A phenylalanine on one helix of the target, a bacterial Fido domain-containing protein, stood out among the acidic and aliphatic side chains of the binding site. Everything concluded here about structures and binding came from computational prediction, not measurement.

Target sequence: MSPKFLSLDDILFIHGEEIITAGGEPNIRDMEGIKACIESPKTTFDGVYLLDLYGMAAAYVSCFVFRHPFIDGNKRTALASCLTFLYLNGFEVNEEHEEELADLVVDLVTKKIDTDFLSDFLRTRSSPIS

Starting minibinder, 94 residues: MSRRERLLKKLARRYGYTFESEEGGIIKFKKTDEYSGITYYVYVRYDDDDDDDDDDDNLYIDVSTDDDSEDARRNARIIYATVRRLFRRLLRRQ

Computed backbone of the complex, before any changes:
Amino acid sequence: MSPKFLSLDDILFIHGEEIITAGGEPNIRDMEGIKACIESPKTTFDGVYLLDLYGMAAAYVSCFVFRHPFIDGNKRTALASCLTFLYLNGFEVNEEHEEELADLVVDLVTKKIDTDFLSDFLRTRSSPIS
Amino acid sequence: MSRRERLLKKLARRYGYTFESEEGGIIKFKKTDEYSGITYYVYVRYDDDDDDDDDDDNLYIDVSTDDDSEDARRNARIIYATVRRLFRRLLRRQ
Repeated sequence: MSPKFLSLDDILFIHGEEIITAGGEPNIRDMEGIKACIESPKTTFDGVYLLDLYGMAAAYVSCFVFRHPFIDGNKRTALASCLTFLYLNGFEVNEEHEEELADLVVDLVTKKIDTDFLSDFLRTRSSPIS
Repeated sequence: MSRRERLLKKLARRYGYTFESEEGGIIKFKKTDEYSGITYYVYVRYDDDDDDDDDDDNLYIDVSTDDDSEDARRNARIIYATVRRLFRRLLRRQ
């Protein structure tokens, strides 16, 4: 089954909704950075994706938090994009784990964990959409 | 109309969704993409009018489209996931 990836329009929609809800500057600092983040999960070798679904979700997070392409809302957009990508592909992180996931995004920014740790968390805490 | 309903209408309008109807406690918004001509509908219902019960079971959100293409269904799912996450956050943070 081929993964369903987020488009530029999807990311801009998600970011806009996060800004409306929680506040912040809506403008984009680095559009090319956003485009790079859209491509980061799609890395292939010999025509095969290198990352599994959860690695792809974690790649969105890492890219947004470290490239920081928005003026505000990079962590929120990273988390929301991760969850939306999983949902689009038939999986969700249970609500009881979403606060823990938000804390892990902060831990990723501060280098307490790495992307592989985040990927493993997503793999073990996601369930098929009922 | 509750404070949350006013906020929902304000948010929908900012992103180009227009109010269409309110029937049976369900508020319906729509947006037509000007390039594709595809219309997306967002249905929102919140049954409790601020008594002490802030249960998630009282929140209904659905997104549909008048086009059965794979792209339209995909976009509807993205809208749903985004709107559901944001509204649940608003209800939990009051």

That residue, Phe13, lay between target Asp10 and Glu17, beside another target helix bearing Leu83, Thr84, Tyr87 and Leu88. The binder's second helix ran across both, while its first helix reached target Ile20. Each variant was compared with the reference, the best design up to that point, and its changes were kept only where stated.

## Variant 1: Y80R

The predicted interaction of the Y80R variant lost strength against the reference. Binder Tyr80, in the second helix, had rested against target Tyr87, and with arginine no reliable complex was obtained. An aromatic ring probably suited this partner better than a flexible, charged chain.

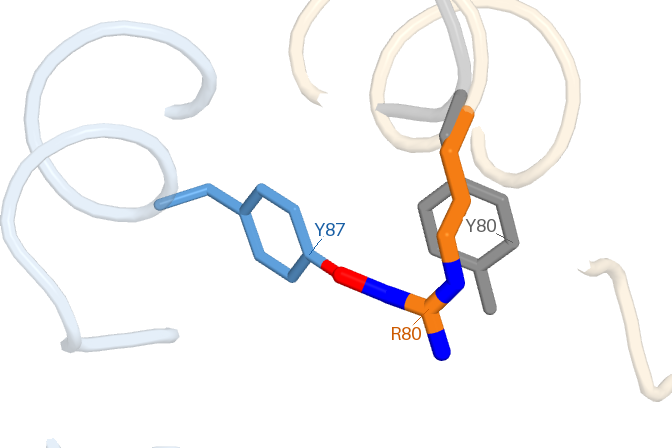
Y80R beside target Tyr87, with the old side chain gray, the new one orange and the target blue. Dashes in these pictures mark polar contacts in a single prediction; the text counts only contacts that most of the models share.

## Variant 2: I78T+L90F

Against the reference, I78T+L90F was predicted to give a poorer binder. In the second helix, Ile78 had contacted target Asp10, Thr84 and Leu88, and Leu90 had met target Thr21. The variant could not be placed with confidence. Either a polar threonine against target Leu88 or the bulkier phenylalanine could have been responsible.

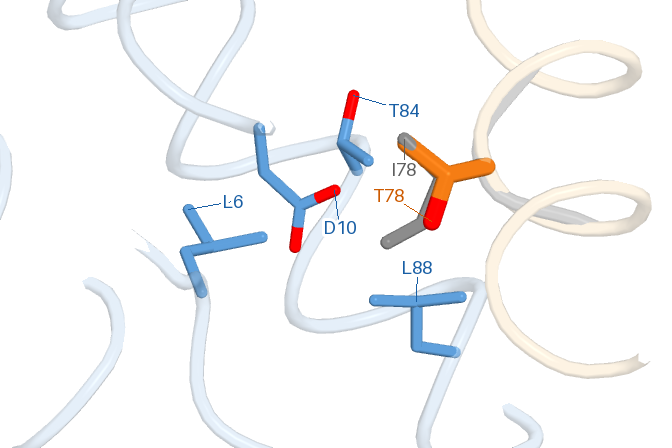
I78T with target Leu6, Asp10, Thr84 and Leu88.

## Variant 3: L11F+R85P

Given L11F+R85P, the binder was expected to bind worse. Leu11 in its first helix had only grazed target Ile20, while Arg85 in its second had lain against target Ala80 and Leu83. No dependable binding arrangement emerged. Proline probably disrupted the helix, although its effect was not isolated.

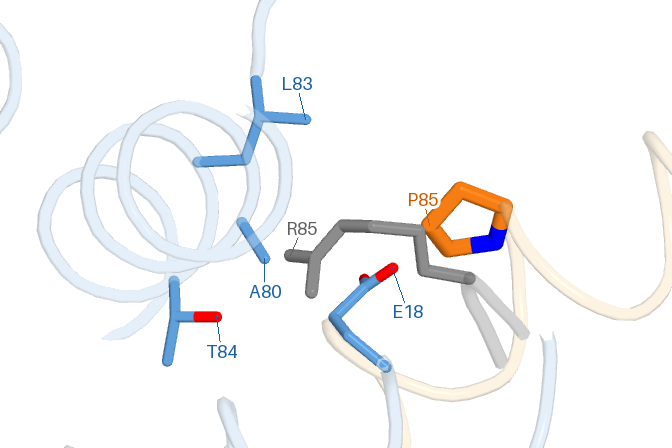
R85P with target Glu18, Ala80, Leu83 and Thr84.

## Variant 4: R88K+R89Y

The modelled interaction of R88K+R89Y kept roughly the strength of the reference. Late in the second helix, Lys88 preserved the salt bridge to target Glu95. Binder Tyr89 exchanged a salt bridge to target Glu18 for packing against Thr21 and Ala22, possibly an even trade.

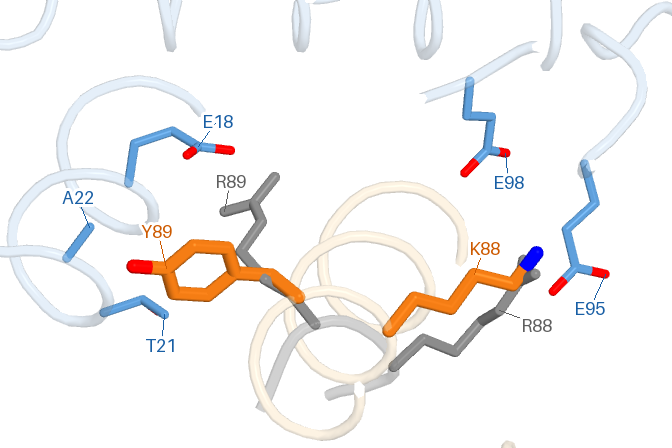
R88K+R89Y with target Glu18, Thr21, Ala22 and Glu95.

## Variant 5: R74H+I78V

R74H+I78V was predicted to make a better binder and became the reference. Binder Arg74 had formed a salt bridge with target Asp10 and contacted Leu88 and the Phe5 backbone, whereas His74 simply hydrogen-bonded to Asp10. Binder Val78 kept the isoleucine's partners and added target Phe13. Smaller side chains may have seated the helix better, but neither change was tested alone.

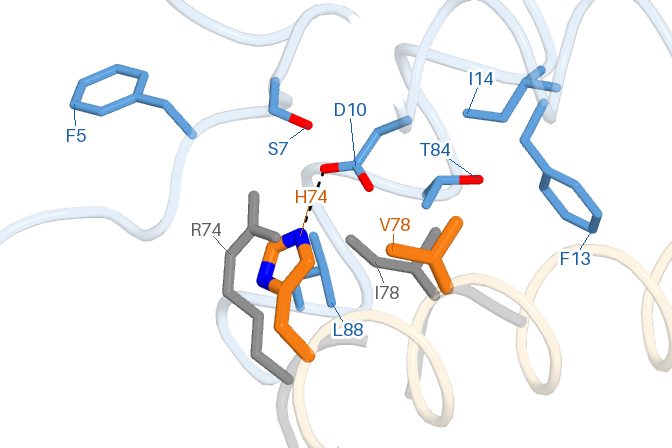
R74H+I78V with target Phe5, Asp10, Phe13, Thr84 and Leu88.

## Variant 6: Y17F+R85L

With Y17F+R85L, the binder was expected to bind much as before. Its first-strand residue 17 lost a marginal contact with target Phe13. Binder Leu85 gave up the salt bridge that arginine made to target Glu18 in this reference, but added Leu83 to its contact with Ala80. Nonpolar packing may have offset the lost charge pair.

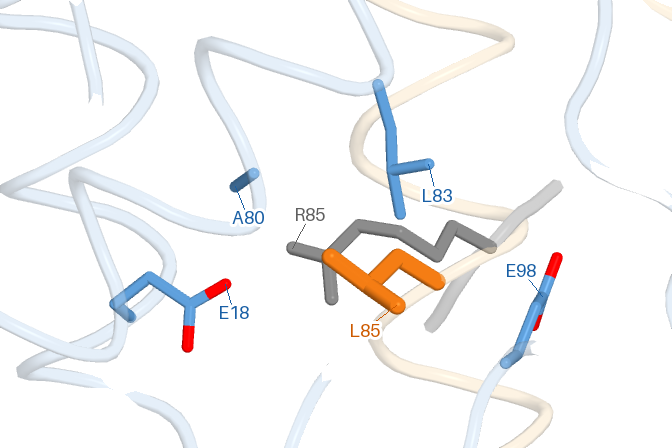
R85L with target Glu18, Ala80, Leu83 and Glu98.

## Variant 7: D33N+S36A

The computed interaction of D33N+S36A gained greatly in strength, and both changes were kept. Neither original residue had made a lasting target contact. The binder shifted, with Asn33 in its second strand hydrogen-bonding to target Glu17 and the Phe13 backbone, and both Asn33 and loop residue Ala36 lying against Phe13. Removing a negative charge near Glu17 plausibly helped, though the gain belonged to the pair.

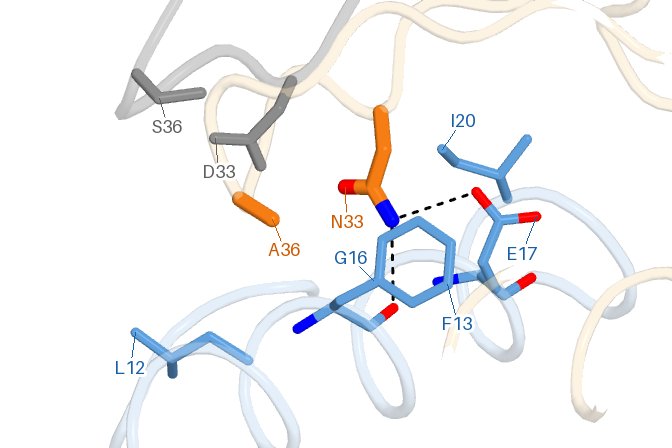
D33N+S36A with target Phe13, Gly16 and Glu17, the old binder overlaid on the new pose.

## Variant 8: R14K+D54L

Against the reference, R14K+D54L was predicted to improve binding, and it was carried forward. Neither binder position, in the first helix and a loop respectively, engaged the target consistently before or after. Binder Leu86 lost contact with target Glu17, and binder Arg89 its salt bridge to target Glu18. The contacts did not explain the gain.

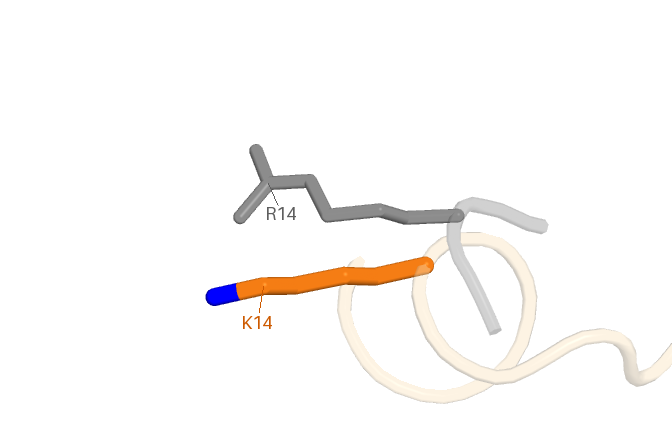
R14K, with no target residue near enough to draw.

## Variant 9: R85I

Given R85I, the binder was expected to bind less well. Isoleucine still met target Leu83 but could not replace arginine's hydrogen bond to Thr84. Binder Asn33 also lost its bond to the target Phe13 backbone, while binder Tyr35 gained bonds to target Asp10. Since leucine had been tolerated in variant 6, arginine's polar reach may have mattered more after the binder shifted.

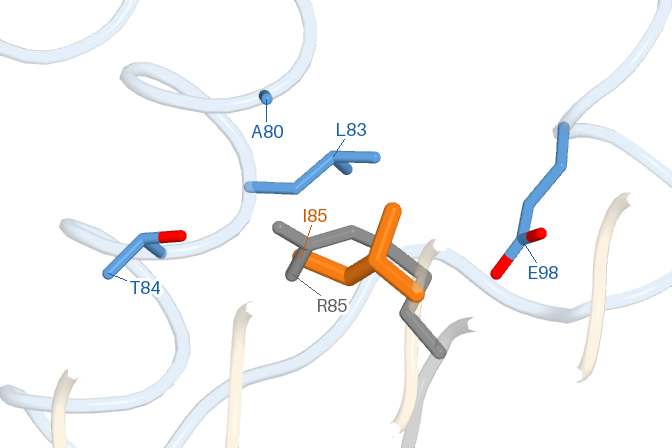
R85I with target Ala80, Leu83, Thr84 and Glu98.

## Variant 10: Y40R+R89L

The predicted interaction of Y40R+R89L was far weaker than that of the reference. Tyr40, in the binder's third strand, had contacted target Phe13 and hydrogen-bonded to Glu17, whereas binder Arg89 had only brushed target Glu98. No reliable complex remained. Losing the tyrosine's ring and hydroxyl seemed the likelier cause, but the changes were not separated.

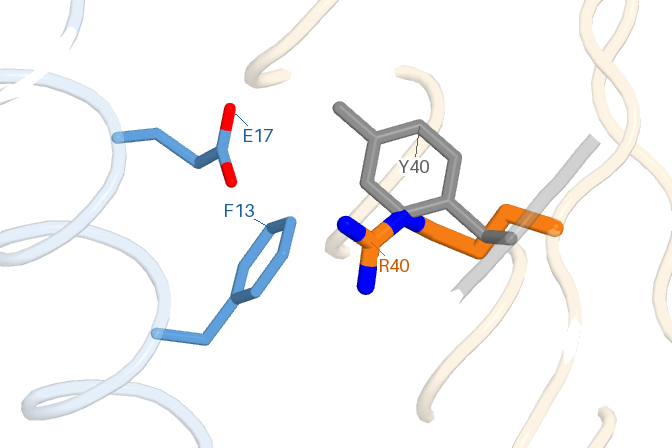
Y40R with target Phe13 and Glu17.

## Variant 11: R88K

R88K alone was predicted to leave binding essentially unchanged. Binder Arg88 had no persistent partner in this reference, and lysine only skimmed target Glu95. As in variant 4, either positive side chain appeared acceptable.

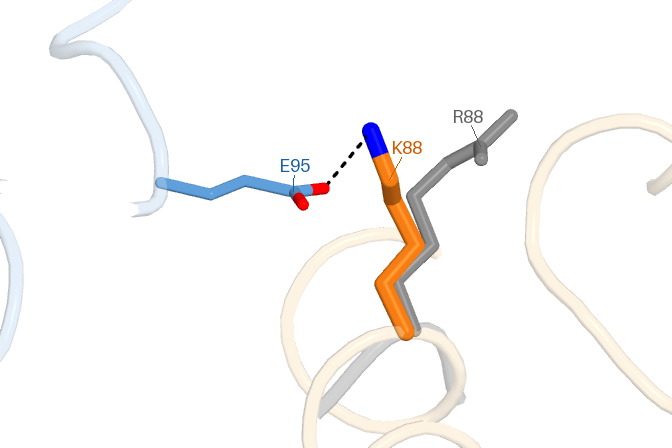
R88K with target Glu95.

## Variant 12: T82V+R92P

With T82V+R92P, the binder was expected to bind about equally well. In the second helix, Val82 matched the similarly shaped threonine's contacts with target Phe13 and Glu17. Pro92 lost a salt bridge to target Glu95, but its place near the binder's end probably limited any distortion. Binder Arg85 traded its hydrogen bond to target Thr84 for salt bridges to Glu18 and Glu98.

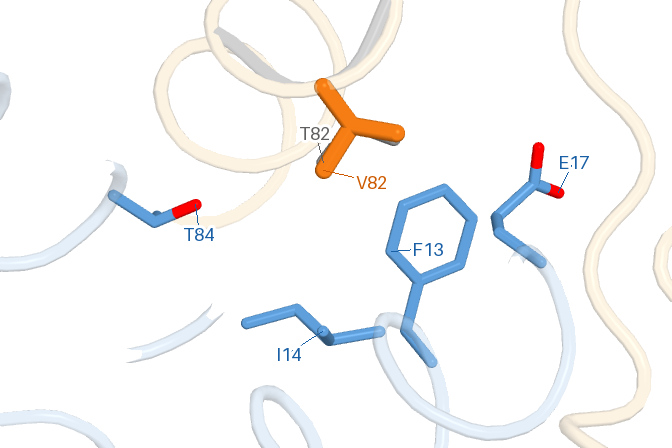
T82V with target Phe13, Ile14, Glu17 and Thr84.

## Variant 13: Y80R+R85I

The modelled interaction of Y80R+R85I lost strength against the reference. Binder Arg80 did not maintain the tyrosine's contact with target Tyr87, and binder Ile85 touched target Leu83 and Thr84 without a hydrogen bond. Each change had been unfavorable alone, and combining them brought no rescue.

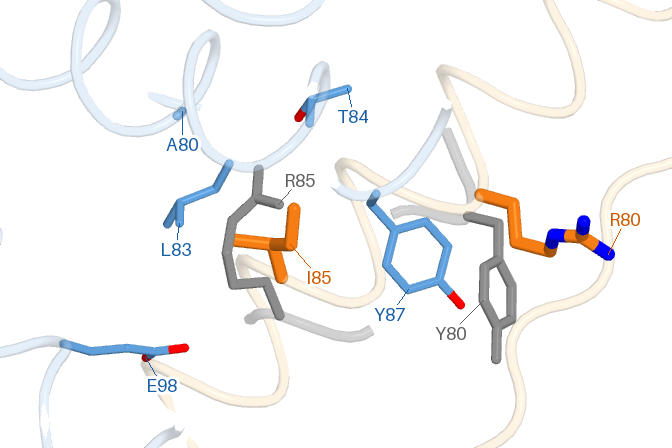
Y80R+R85I with target Leu83, Thr84 and Tyr87.

## Variant 14: Y15H+R77F

Y15H+R77F was predicted to give a binder comparable to the reference. His15, in the first helix, kept target Thr21 and added Ile20. Phe77, in the second, removed a positive charge near target Lys4 and gained contact with Tyr87, but lost a hydrogen bond to the Leu88 backbone. These effects may have cancelled.

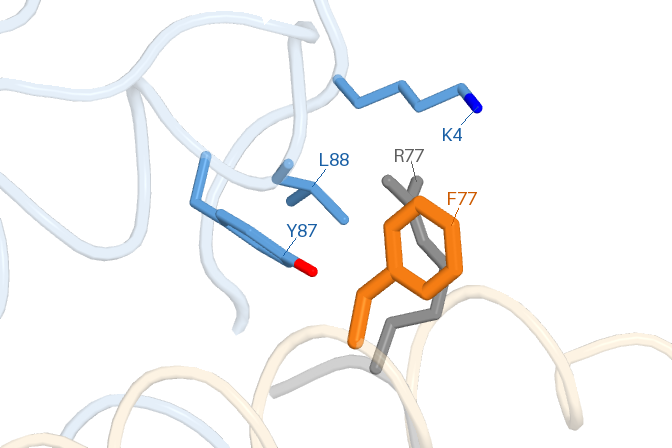
R77F with target Lys4, Tyr87 and Leu88.

## Variant 15: R85N

Given R85N, the binder was expected to bind more weakly. Asparagine retained contact with target Leu83 but made no hydrogen bond to Thr84, and the contacts of binder Asn33 and Tyr35 rearranged as in variant 9. Polarity without arginine's length and charge was apparently insufficient.

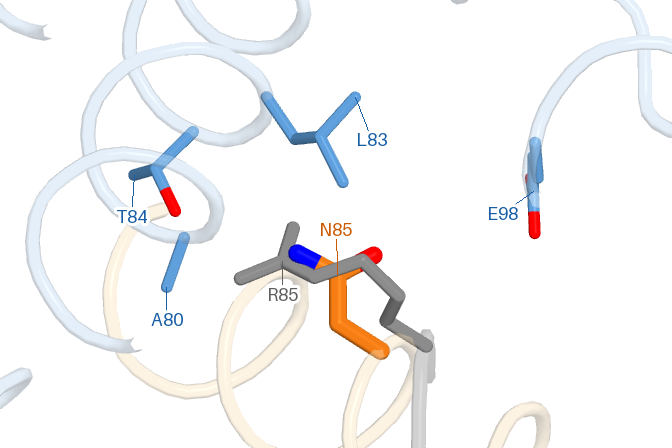
R85N with target Ala80, Leu83, Thr84 and Glu98.

## Variant 16: Y15L

The computed interaction of Y15L gained strength, and this variant became the reference. Leucine lay against target Ile20, whereas tyrosine had met Thr21. Binder Leu11 now reached Thr21, and binder Lys14 contacted Ile20 and hydrogen-bonded to the Thr21 backbone. The smaller aliphatic residue probably let the first helix settle closer, outweighing the contacts that binder Asn33 lost with target Phe13.

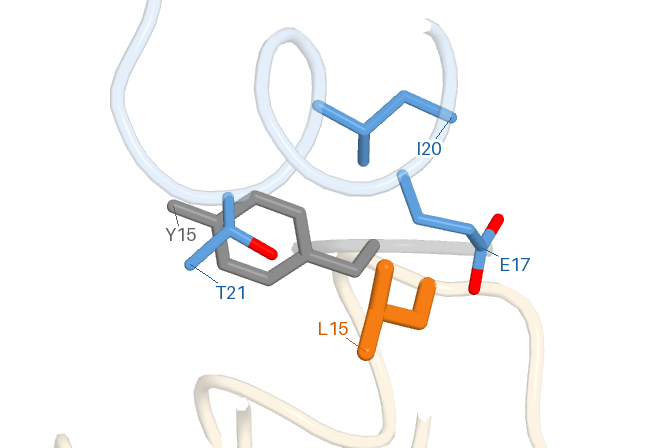
Y15L with target Glu17, Ile20 and Thr21, the old binder overlaid on the new pose.

## Variant 17: I79T

Against the reference, I79T was predicted to make little difference to binding. Both side chains at this second-helix position contacted target Phe13, suggesting that threonine's methyl group supplied enough nonpolar surface. Binder Leu11 and Lys14 lost their new contacts, while binder Leu15 gained one with target Thr21.

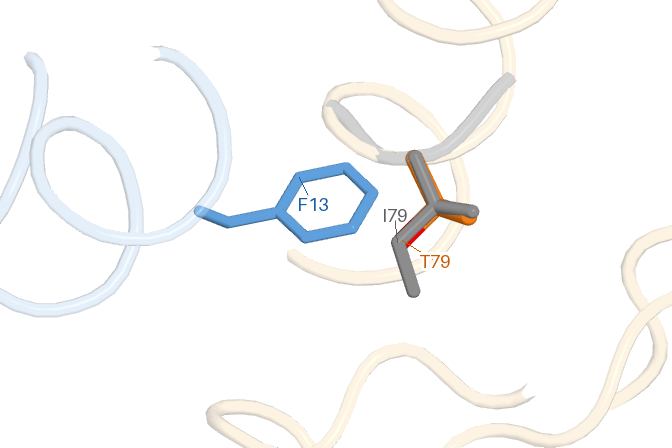
I79T with target Phe13.

## Variant 18: D55P+A81K

With D55P+A81K, the binder was expected to bind much like the reference. Its loop residue 55 had no regular target partner in either form. Lys81, in the second helix, kept alanine's contact with target Tyr87 and extended to Leu83 and Thr84. The longer chain was accommodated, but the added contacts brought no evident benefit.

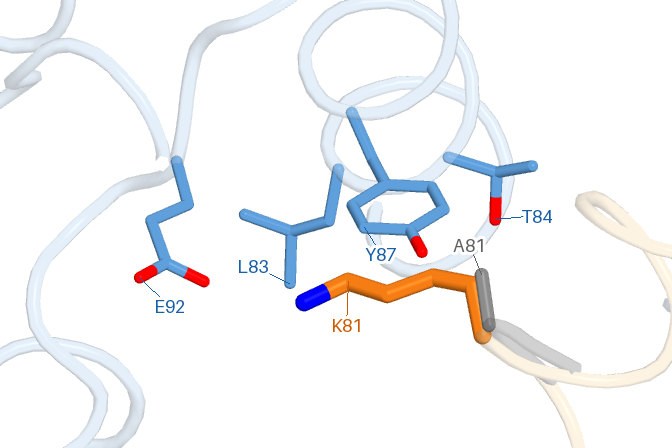
A81K with target Leu83, Thr84, Tyr87 and Glu92.

## The final design and the target's preferences

Variant 16 was the best design overall and was predicted to bind far better than the start. It carried R14K+Y15L+D33N+S36A+D54L+R74H+I78V, and its interface was modelled with confidence.

Final sequence: MSRRERLLKKLARKLGYTFESEEGGIIKFKKTNEYAGITYYVYVRYDDDDDDDLDDDNLYIDVSTDDDSEDARHNARVIYATVRRLFRRLLRRQ

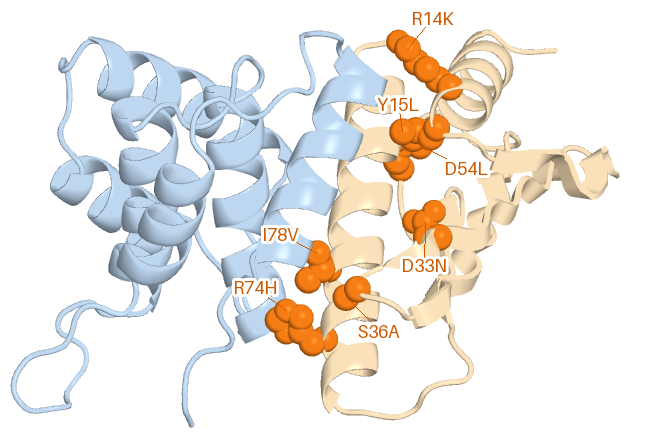
The final complex, with the target pale blue, the binder pale orange and side chains differing from the start as orange spheres.

The predictions favored a binder helix with compact side chains at positions 78, 79 and 82, covering the target surface around Phe13, Ile14 and Leu88. Flanking these, they favored His74 for hydrogen bonding to target Asp10 (introduced together with Val78), an aromatic Tyr80 against target Tyr87, and a long, charged Arg85 able to reach target Thr84 or nearby glutamates. Binder Arg88, Arg89 and Arg92 paired with target Glu18 or Glu95, although each was replaced in some variant without predicted cost.

Beyond that helix, the models favored aliphatic Leu15 against target Ile20 and the uncharged pair Asn33 and Ala36, whose neighbor Tyr35 ended up against target Asp9, Asp10 and Phe13. They argued against arginine at binder position 80 and against isoleucine or asparagine at 85. Proline at 85, threonine at 78 and arginine in place of Tyr40 also appeared best avoided, though each was tested only alongside another change.